Scientist: Our target is an acyl carrier protein from Bacteroidales: IFTMEINEFIEKFAEVVEVEDASALNADTKFRDLDEWSSLAGLSVITMFDEDFNVELTVAEFRQAVTVGDLYNMLEK

The starting antibody Fv is: VH: EVQLQESGPSLVKPSQTLSLTCSVTGDSITKGSWNWIRKFPGNKLEYMGYIIYSGGTYYNPSLESRISITRDTSKNQYYLQLNSVTTEDTATYFCARDGSLTLGGYWGQGTTLTVSS VL: QAVVTQESALTTSPGETVTLTCRSSTGAVANGYVANWVQEKPDHLFTGLIGGTSNRLPGVPARFSGSLIGDKAALTITGAQTEDEAIYFCALLSEDDMVFGGGTKLTVL

Computed backbone of the complex, before any changes:
Amino acid sequence: IFTMEINEFIEKFAEVVEVEDASALNADTKFRDLDEWSSLAGLSVITMFDEDFNVELTVAEFRQAVTVGDLYNMLEK
Amino acid sequence: EVQLQESGPSLVKPSQTLSLTCSVTGDSITKGSWNWIRKFPGNKLEYMGYIIYSGGTYYNPSLESRISITRDTSKNQYYLQLNSVTTEDTATYFCARDGSLTLGGYWGQGTTLTVSS
Amino acid sequence: QAVVTQESALTTSPGETVTLTCRSSTGAVANGYVANWVQEKPDHLFTGLIGGTSNRLPGVPARFSGSLIGDKAALTITGAQTEDEAIYFCALLSEDDMVFGGGTKLTVL
């Protein structure tokens, strides 16, 4: 069951990745293009899925995501 | 408890297509990510590719021209197809399921394939 | 693509502590990789031990632990048992790479 609005997800994502200006993010943002992005940020996002949303997200599943919206949709995978 | 079981031929002739099945019980392949890994003689492991819950796939670039990974969610099975095999493809083939930051948390028993005339 | 290097063989004795290591040709493991450790016993029996560099998988005995030591990932067996005689593979994972090491044969005498 879907329990979170996309804007709430974007705020949490921005916090985890330490994005300077979260207001510039939306569902179409290609997150690997962010200046703050690194492979360590990816590991933090996977951890966020487990710890904050109780969703198992594998490295393989994460690799298939391109946009923030893709990640959001993975909450209901 | 998730269990994975490989099945398919044990002998294939060069230039033929290898087709293997992974049957999964105890979990649904519509969740998570599902791998093929092979072990060559001499203890070398090679990651071949995966299929994830949405049907998205990844193939090791060394195999990309020859490999296909598909699934049948109604049977809870996923498949490996490897075209144009040579004796270099002789190996034990494993299916495996990942955890979050874990490659191959659960492995099948493996199936040994020999490519020989 | 990275080359992942492990000791080819190590020998230990029951009750001893032994540490296996795993390094990347591209740099420190901590810089963008998580390490995984799997155990292979005869015949082709693979069991996952450690994921996320330090997280013991369910059912894995507490004597197995994962860590980083310098630039390398490490698997430590504290109080090795004869049943721990096996081949141990590390895998280094990032969003760009999924690479296995060559495996370490651990002999327990």

How does it sit?

Colleague: Every structure and binding effect here is computed, not measured. H: and L: mark the antibody's heavy and light chains, numbered sequentially along each, and unprefixed residues are the target's. CDR-H2 covers A60, E61 and Q64 on one helix, while CDR-H3 meets the E56–T58 loop and I46 on another helix. The light chain reaches R32, W37, L43, V59, F62 and R63.

Scientist: In CDR-H2, H:I52 packs against A60, E61 and Q64, and H:Y58 against R63. Is the H:I52R/H:Y58D variant predicted to bind more strongly?

Colleague: No, more weakly, and without a reliable pose. Arginine may fit poorly where isoleucine lies against the helix, but either replacement could be responsible.

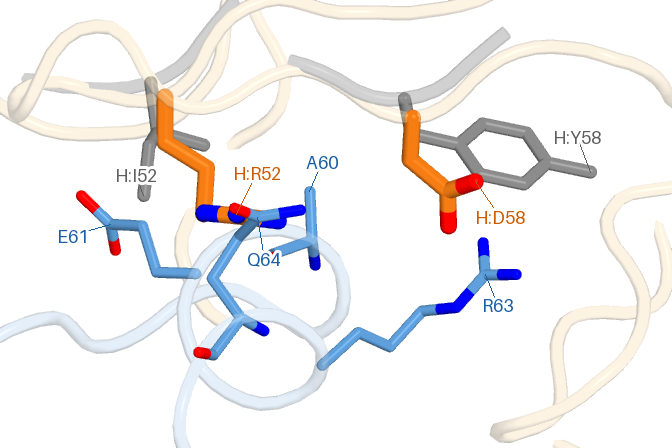
H:I52R/H:Y58D overlaid on the earlier pose near A60, E61, R63 and Q64, with old side chains gray, new ones orange and target residues blue. The close-ups each come from a single predicted structure, whose polar contacts are dashed; some don't hold up in repeat predictions, and the text doesn't count them.

Scientist: H:S100's backbone hydrogen-bonds to E56, and L:G32 grazes S39 and L40. Would H:S100K/L:G32L hold the target more firmly?

Colleague: About as firmly, by prediction. The lysine keeps that bond and forms a salt bridge with D50, while the leucine only brushes S39. An exposed charge pair may barely repay the water it displaces.

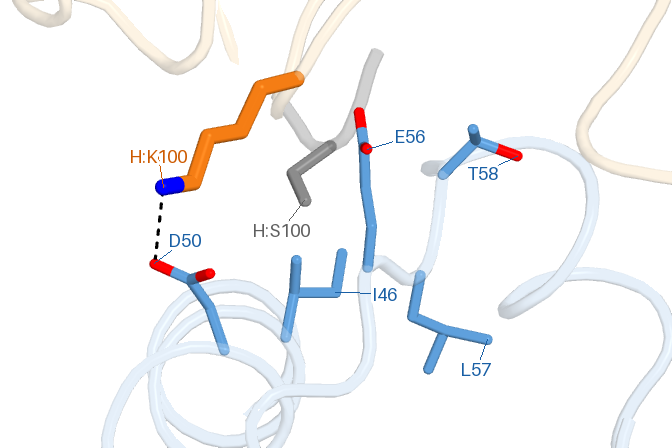
H:S100K near D50 and E56.

Scientist: In CDR-H3, H:D98 rests on T58 and H:L101 on I46. After H:D98I/H:L101S, is binding more or less avid?

Colleague: Less avid, the model suggests, and the pose is uncertain. Serine would give up hydrophobic contact with I46, and isoleucine may suit T58's polar surroundings poorly.

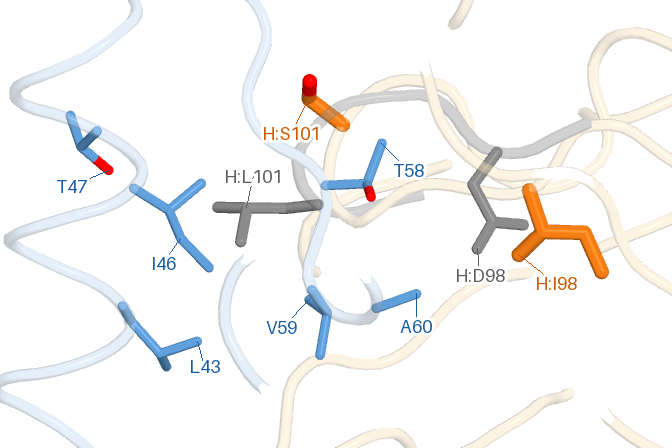
H:D98I/H:L101S overlaid on the earlier pose near I46 and T58.

Scientist: H:D98T/L:D96E changes that T58 contact again, plus an aspartate skimming R63. Does complementarity improve?

Colleague: No, predicted binding worsens, with no dependable pose. Both variants lacking H:D98 fare worse, so its charge or shape may matter, though neither isolates it.

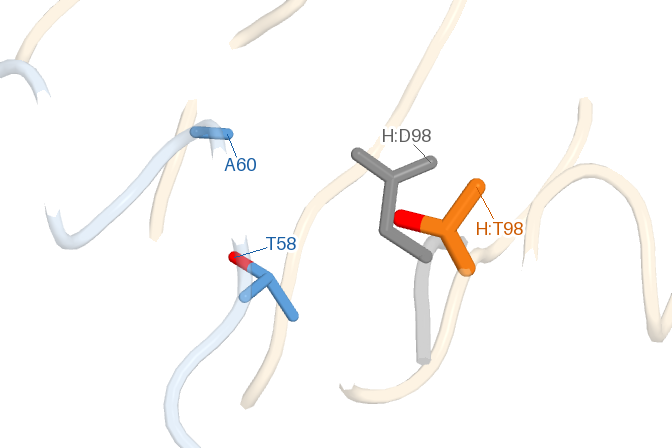
H:D98T near T58 and A60.

Scientist: H:S33 hydrogen-bonds to T58, and L:M98 touches A60. Does H:S33Q/L:M98W leave binding intact?

Colleague: No, it is predicted to impair binding, and the placement is unresolved. Both side chains grow, possibly crowding the start of the A60 helix.

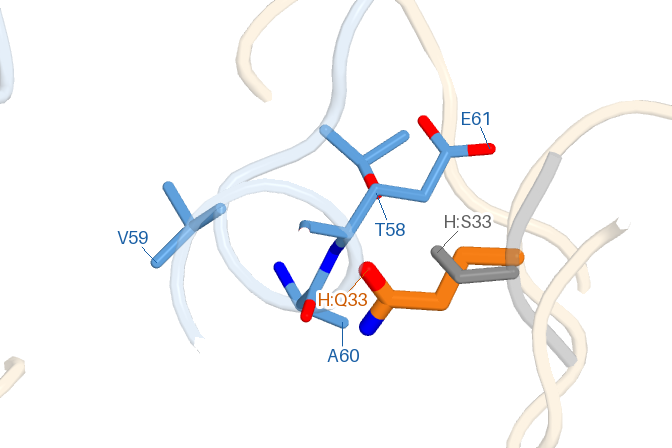
H:S33Q overlaid on the earlier pose near T58, V59, A60 and E61.

Scientist: H:S33D/L:L93F replaces the same serine and the leucine against V59. Is it predicted to bind more strongly?

Colleague: No, more weakly, again without a trustworthy pose. Aspartate could repel nearby E61, and phenylalanine may be too bulky beside V59.

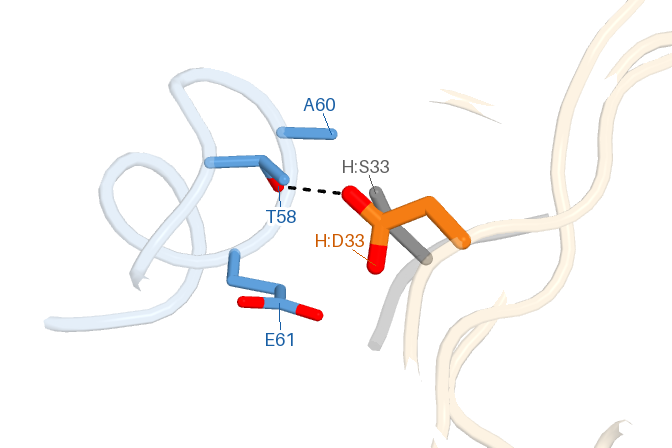
H:S33D near T58, A60 and E61.

Scientist: H:Y50 packs against and hydrogen-bonds to A60 and Q64. L:E95 forms a salt bridge with R32, hydrogen-bonds to W37 and R63, and touches F62. Would H:Y50Q/L:E95Q hold more firmly?

Colleague: Less firmly, the prediction says, with no settled pose. An aromatic ring and a charge disappear together, so the cause is ambiguous.

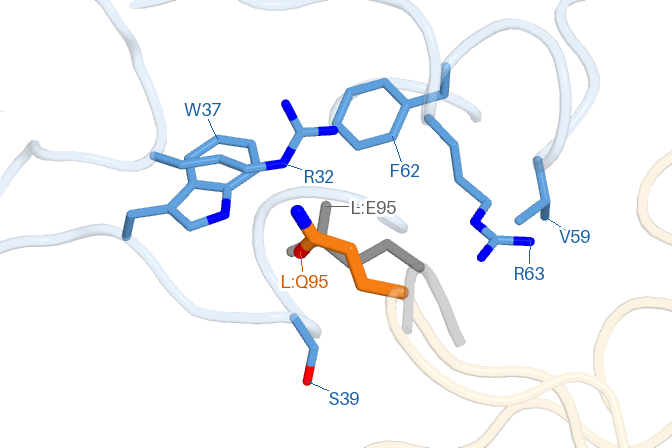
L:E95Q overlaid on the earlier pose near R32, W37, F62 and R63.

Scientist: L:Y33W/L:E95D shortens that glutamate and enlarges a tyrosine grazing L43. More or less avid?

Colleague: Apparently neither; computed binding is about unchanged. Aspartate keeps the links to R32 and R63 but loses W37 and F62, and tryptophan only brushes S39. A new bond from L:S94's backbone to R63 may compensate.

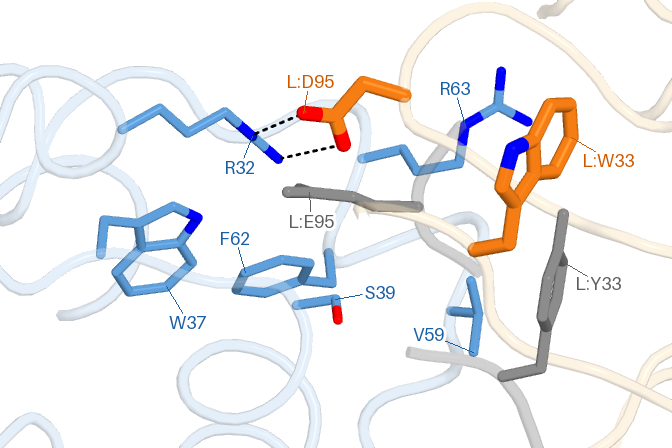
L:Y33W/L:E95D with R32, W37, S39 and R63.

Scientist: H:Y58D/L:G32R replaces the tyrosine on R63 and the glycine near S39 and L40. Does complementarity improve?

Colleague: Yes, predicted binding improves greatly, and this becomes the working design. H:D58 forms a salt bridge with R63, while L:R32 lightly touches S39, L40 and L43. Charge pairing plausibly helps, and arginine may suit this acidic target, but their shares are unknown. The result also casts suspicion on H:I52R in the first variant.

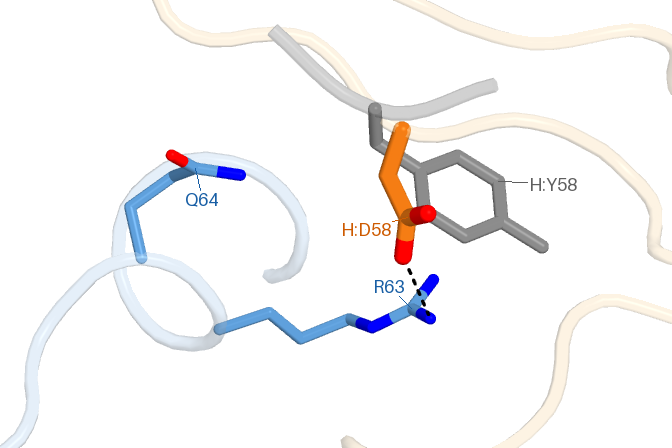
H:Y58D near R63 and Q64.

Scientist: H:S33 now packs against T58 as well as bonding to it, and H:L101 still meets I46. Does H:S33G/H:L101Y leave binding intact?

Colleague: No, predicted binding falls sharply. Tyrosine contacts L43 and I46 and hydrogen-bonds to T47, but glycine loses the bond to T58. Every variant replacing H:S33 fares worse, suggesting that its small hydroxyl side chain matters, though each carries another change.

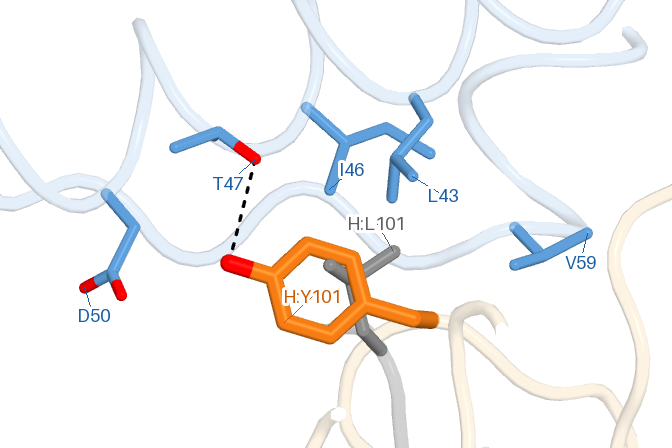
H:L101Y near L43, I46 and T47.

Scientist: H:G56 skims Q64, and L:R32 skims S39, L40 and L43. Is H:G56E/L:R32G predicted to bind more strongly?

Colleague: No, more weakly, although the glutamate packs against Q64. H:D58 remains, so either the arginine contributes despite its light contact, or the extra acid is unwelcome, or both.

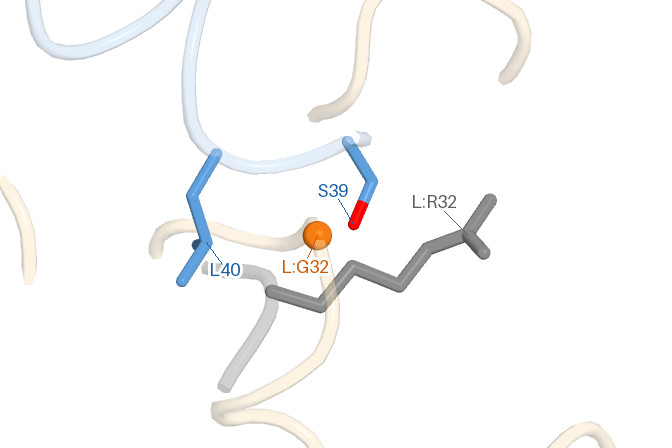
L:R32G near S39 and L40.

Scientist: L:N31 grazes L40, and L:E95 still engages R32, W37, F62 and R63. Would L:N31H/L:E95W hold more firmly?

Colleague: Less firmly, according to the model. Histidine only brushes S39. Tryptophan packs against R32, S39 and F62 but loses the salt bridge and the W37 bond, so bulk may be a poor substitute for polar contacts here.

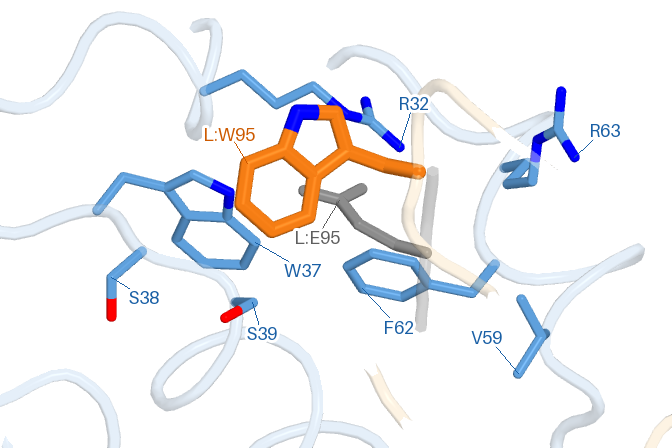
L:E95W near R32, W37, S39 and F62.

Scientist: H:Y53 lies against E61 and K77, and H:G99 just reaches E56 and T58. After H:Y53F/H:G99I, more or less avid?

Colleague: Less avid, as modelled. Phenylalanine keeps those contacts and adds M74, while isoleucine skims E56. The contacts don't explain the decline; perhaps CDR-H3 needs glycine's flexibility.

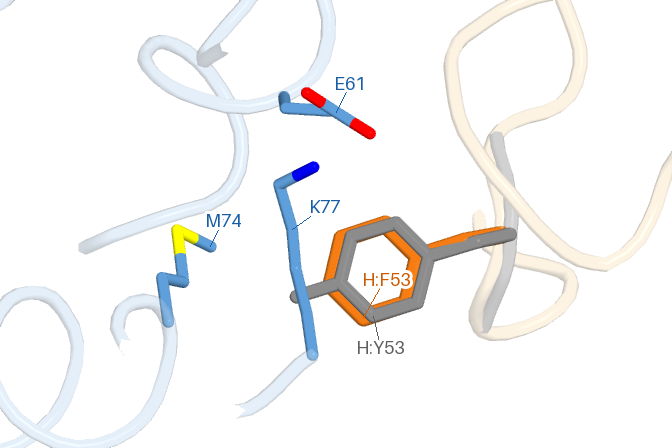
H:Y53F near E61, M74 and K77.

Scientist: H:L103I/L:E95Q alters a leucine with no stable target contact and the glutamate paired with R32. Does complementarity improve?

Colleague: Yes, predicted binding improves, giving a new working design. Glutamine leaves R32, hydrogen-bonds to the backbone of S38, A41 and G42, and packs against S39 and G42. Its amide can both donate and accept bonds, which may suit this loop-to-helix junction. H:I103 makes no stable contact but could act indirectly. H:Y50Q now looks the likelier liability in the earlier pairing, although the background differs.

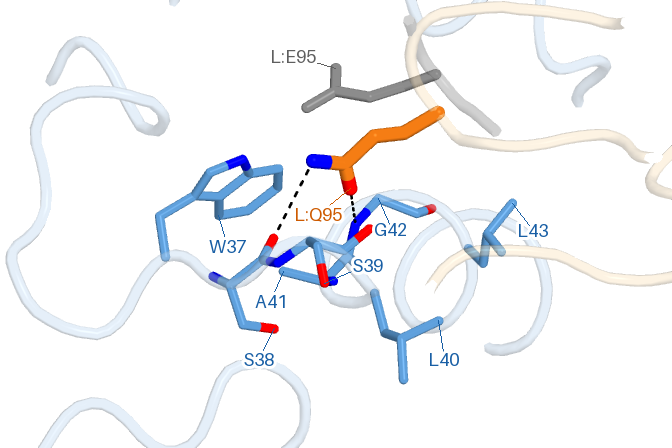
L:E95Q near S38, S39, A41 and G42.

Scientist: L:N31's backbone now bonds to S39, and L:S94 grazes L43 and V59. Does L:N31W/L:S94Y leave binding intact?

Colleague: No, the predicted loss is large. Tryptophan rests on S38 without the S39 bond, and tyrosine finds no lasting contact. L:L93 loses V59 and H:S33 loses its T58 packing, suggesting that the bulky rings shift the fit.

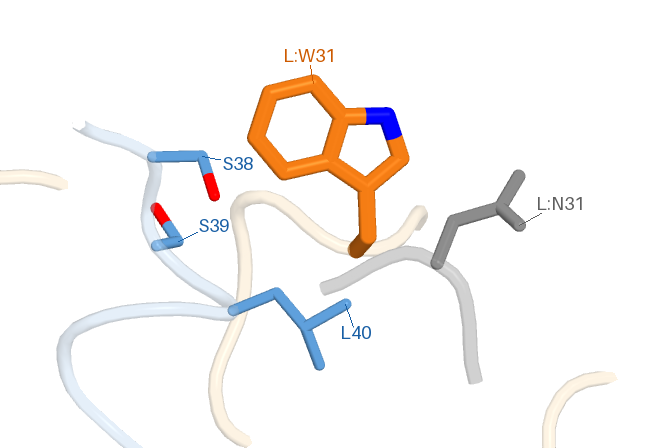
L:N31W near S38, S39 and L40.

Scientist: Neither H:G105 nor L:M98 steadily touches the target at this point. Is H:G105L/L:M98T predicted to bind more strongly?

Colleague: Yes, and it becomes the working design. Threonine grazes R63, while leucine stays off the target. L:Q95 gains a backbone bond to R63 but loses its bond to A41, and H:D58's salt bridge disappears. These contacts don't clearly explain the gain; the loops may simply sit better.

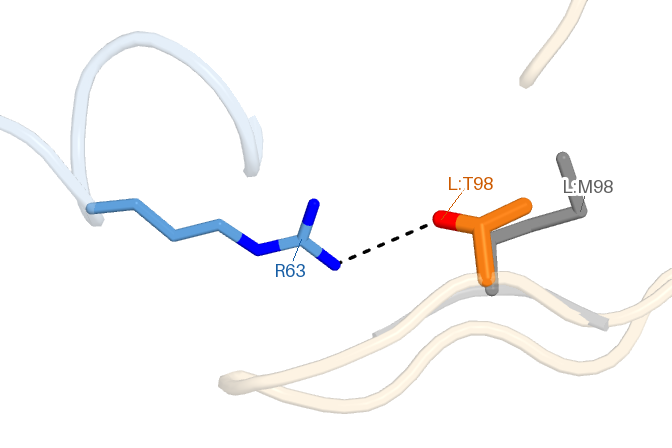
L:M98T near R63.

Scientist: Which design comes out best overall?

Colleague: That last one, combining H:Y58D/H:L103I/H:G105L with L:G32R/L:E95Q/L:M98T. Its modelled interface is confident, and its predicted binding is far better than the start's.

Its sequence is: VH: EVQLQESGPSLVKPSQTLSLTCSVTGDSITKGSWNWIRKFPGNKLEYMGYIIYSGGTDYNPSLESRISITRDTSKNQYYLQLNSVTTEDTATYFCARDGSLTIGLYWGQGTTLTVSS VL: QAVVTQESALTTSPGETVTLTCRSSTGAVANRYVANWVQEKPDHLFTGLIGGTSNRLPGVPARFSGSLIGDKAALTITGAQTEDEAIYFCALLSQDDTVFGGGTKLTVL

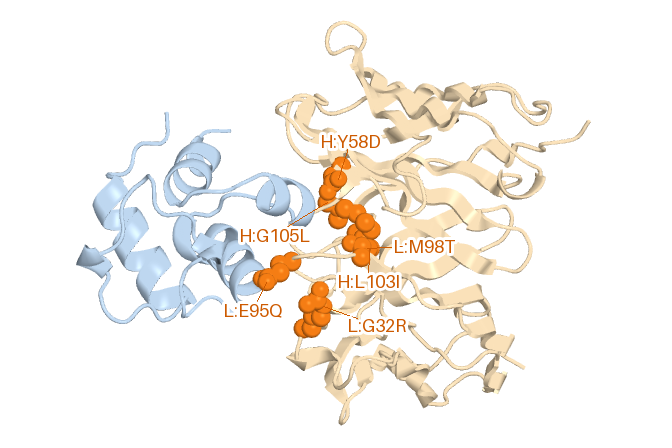
The final complex, with the target pale blue, the binder pale orange and side chains that differ from the start as orange spheres.

Scientist: So what does this target want from a binder?

Colleague: The predictions favor aromatic and aliphatic cover over A60, E61 and Q64, supplied by H:Y50, H:I52 and H:Y53, and a small hydroxyl at H:S33 for T58 and E61. They retain leucines at H:L101 and L:L93 for I46 and V59, H:R97's positive charge against E56, and the aspartate at H:D98.

On the light chain, they favor a neutral amide at L:Q95 for the backbone around S38–G42, with CDR-L3's own backbone bonding to R63. H:D58 and L:R32 help as a pair, though the salt bridge to R63 does not persist.

They discourage replacing H:S33 or crowding L:N31, L:L93 and L:S94 with large rings, and extra contacts alone do not ensure better predicted binding. Because replacements come in pairs, each single-residue preference remains an inference.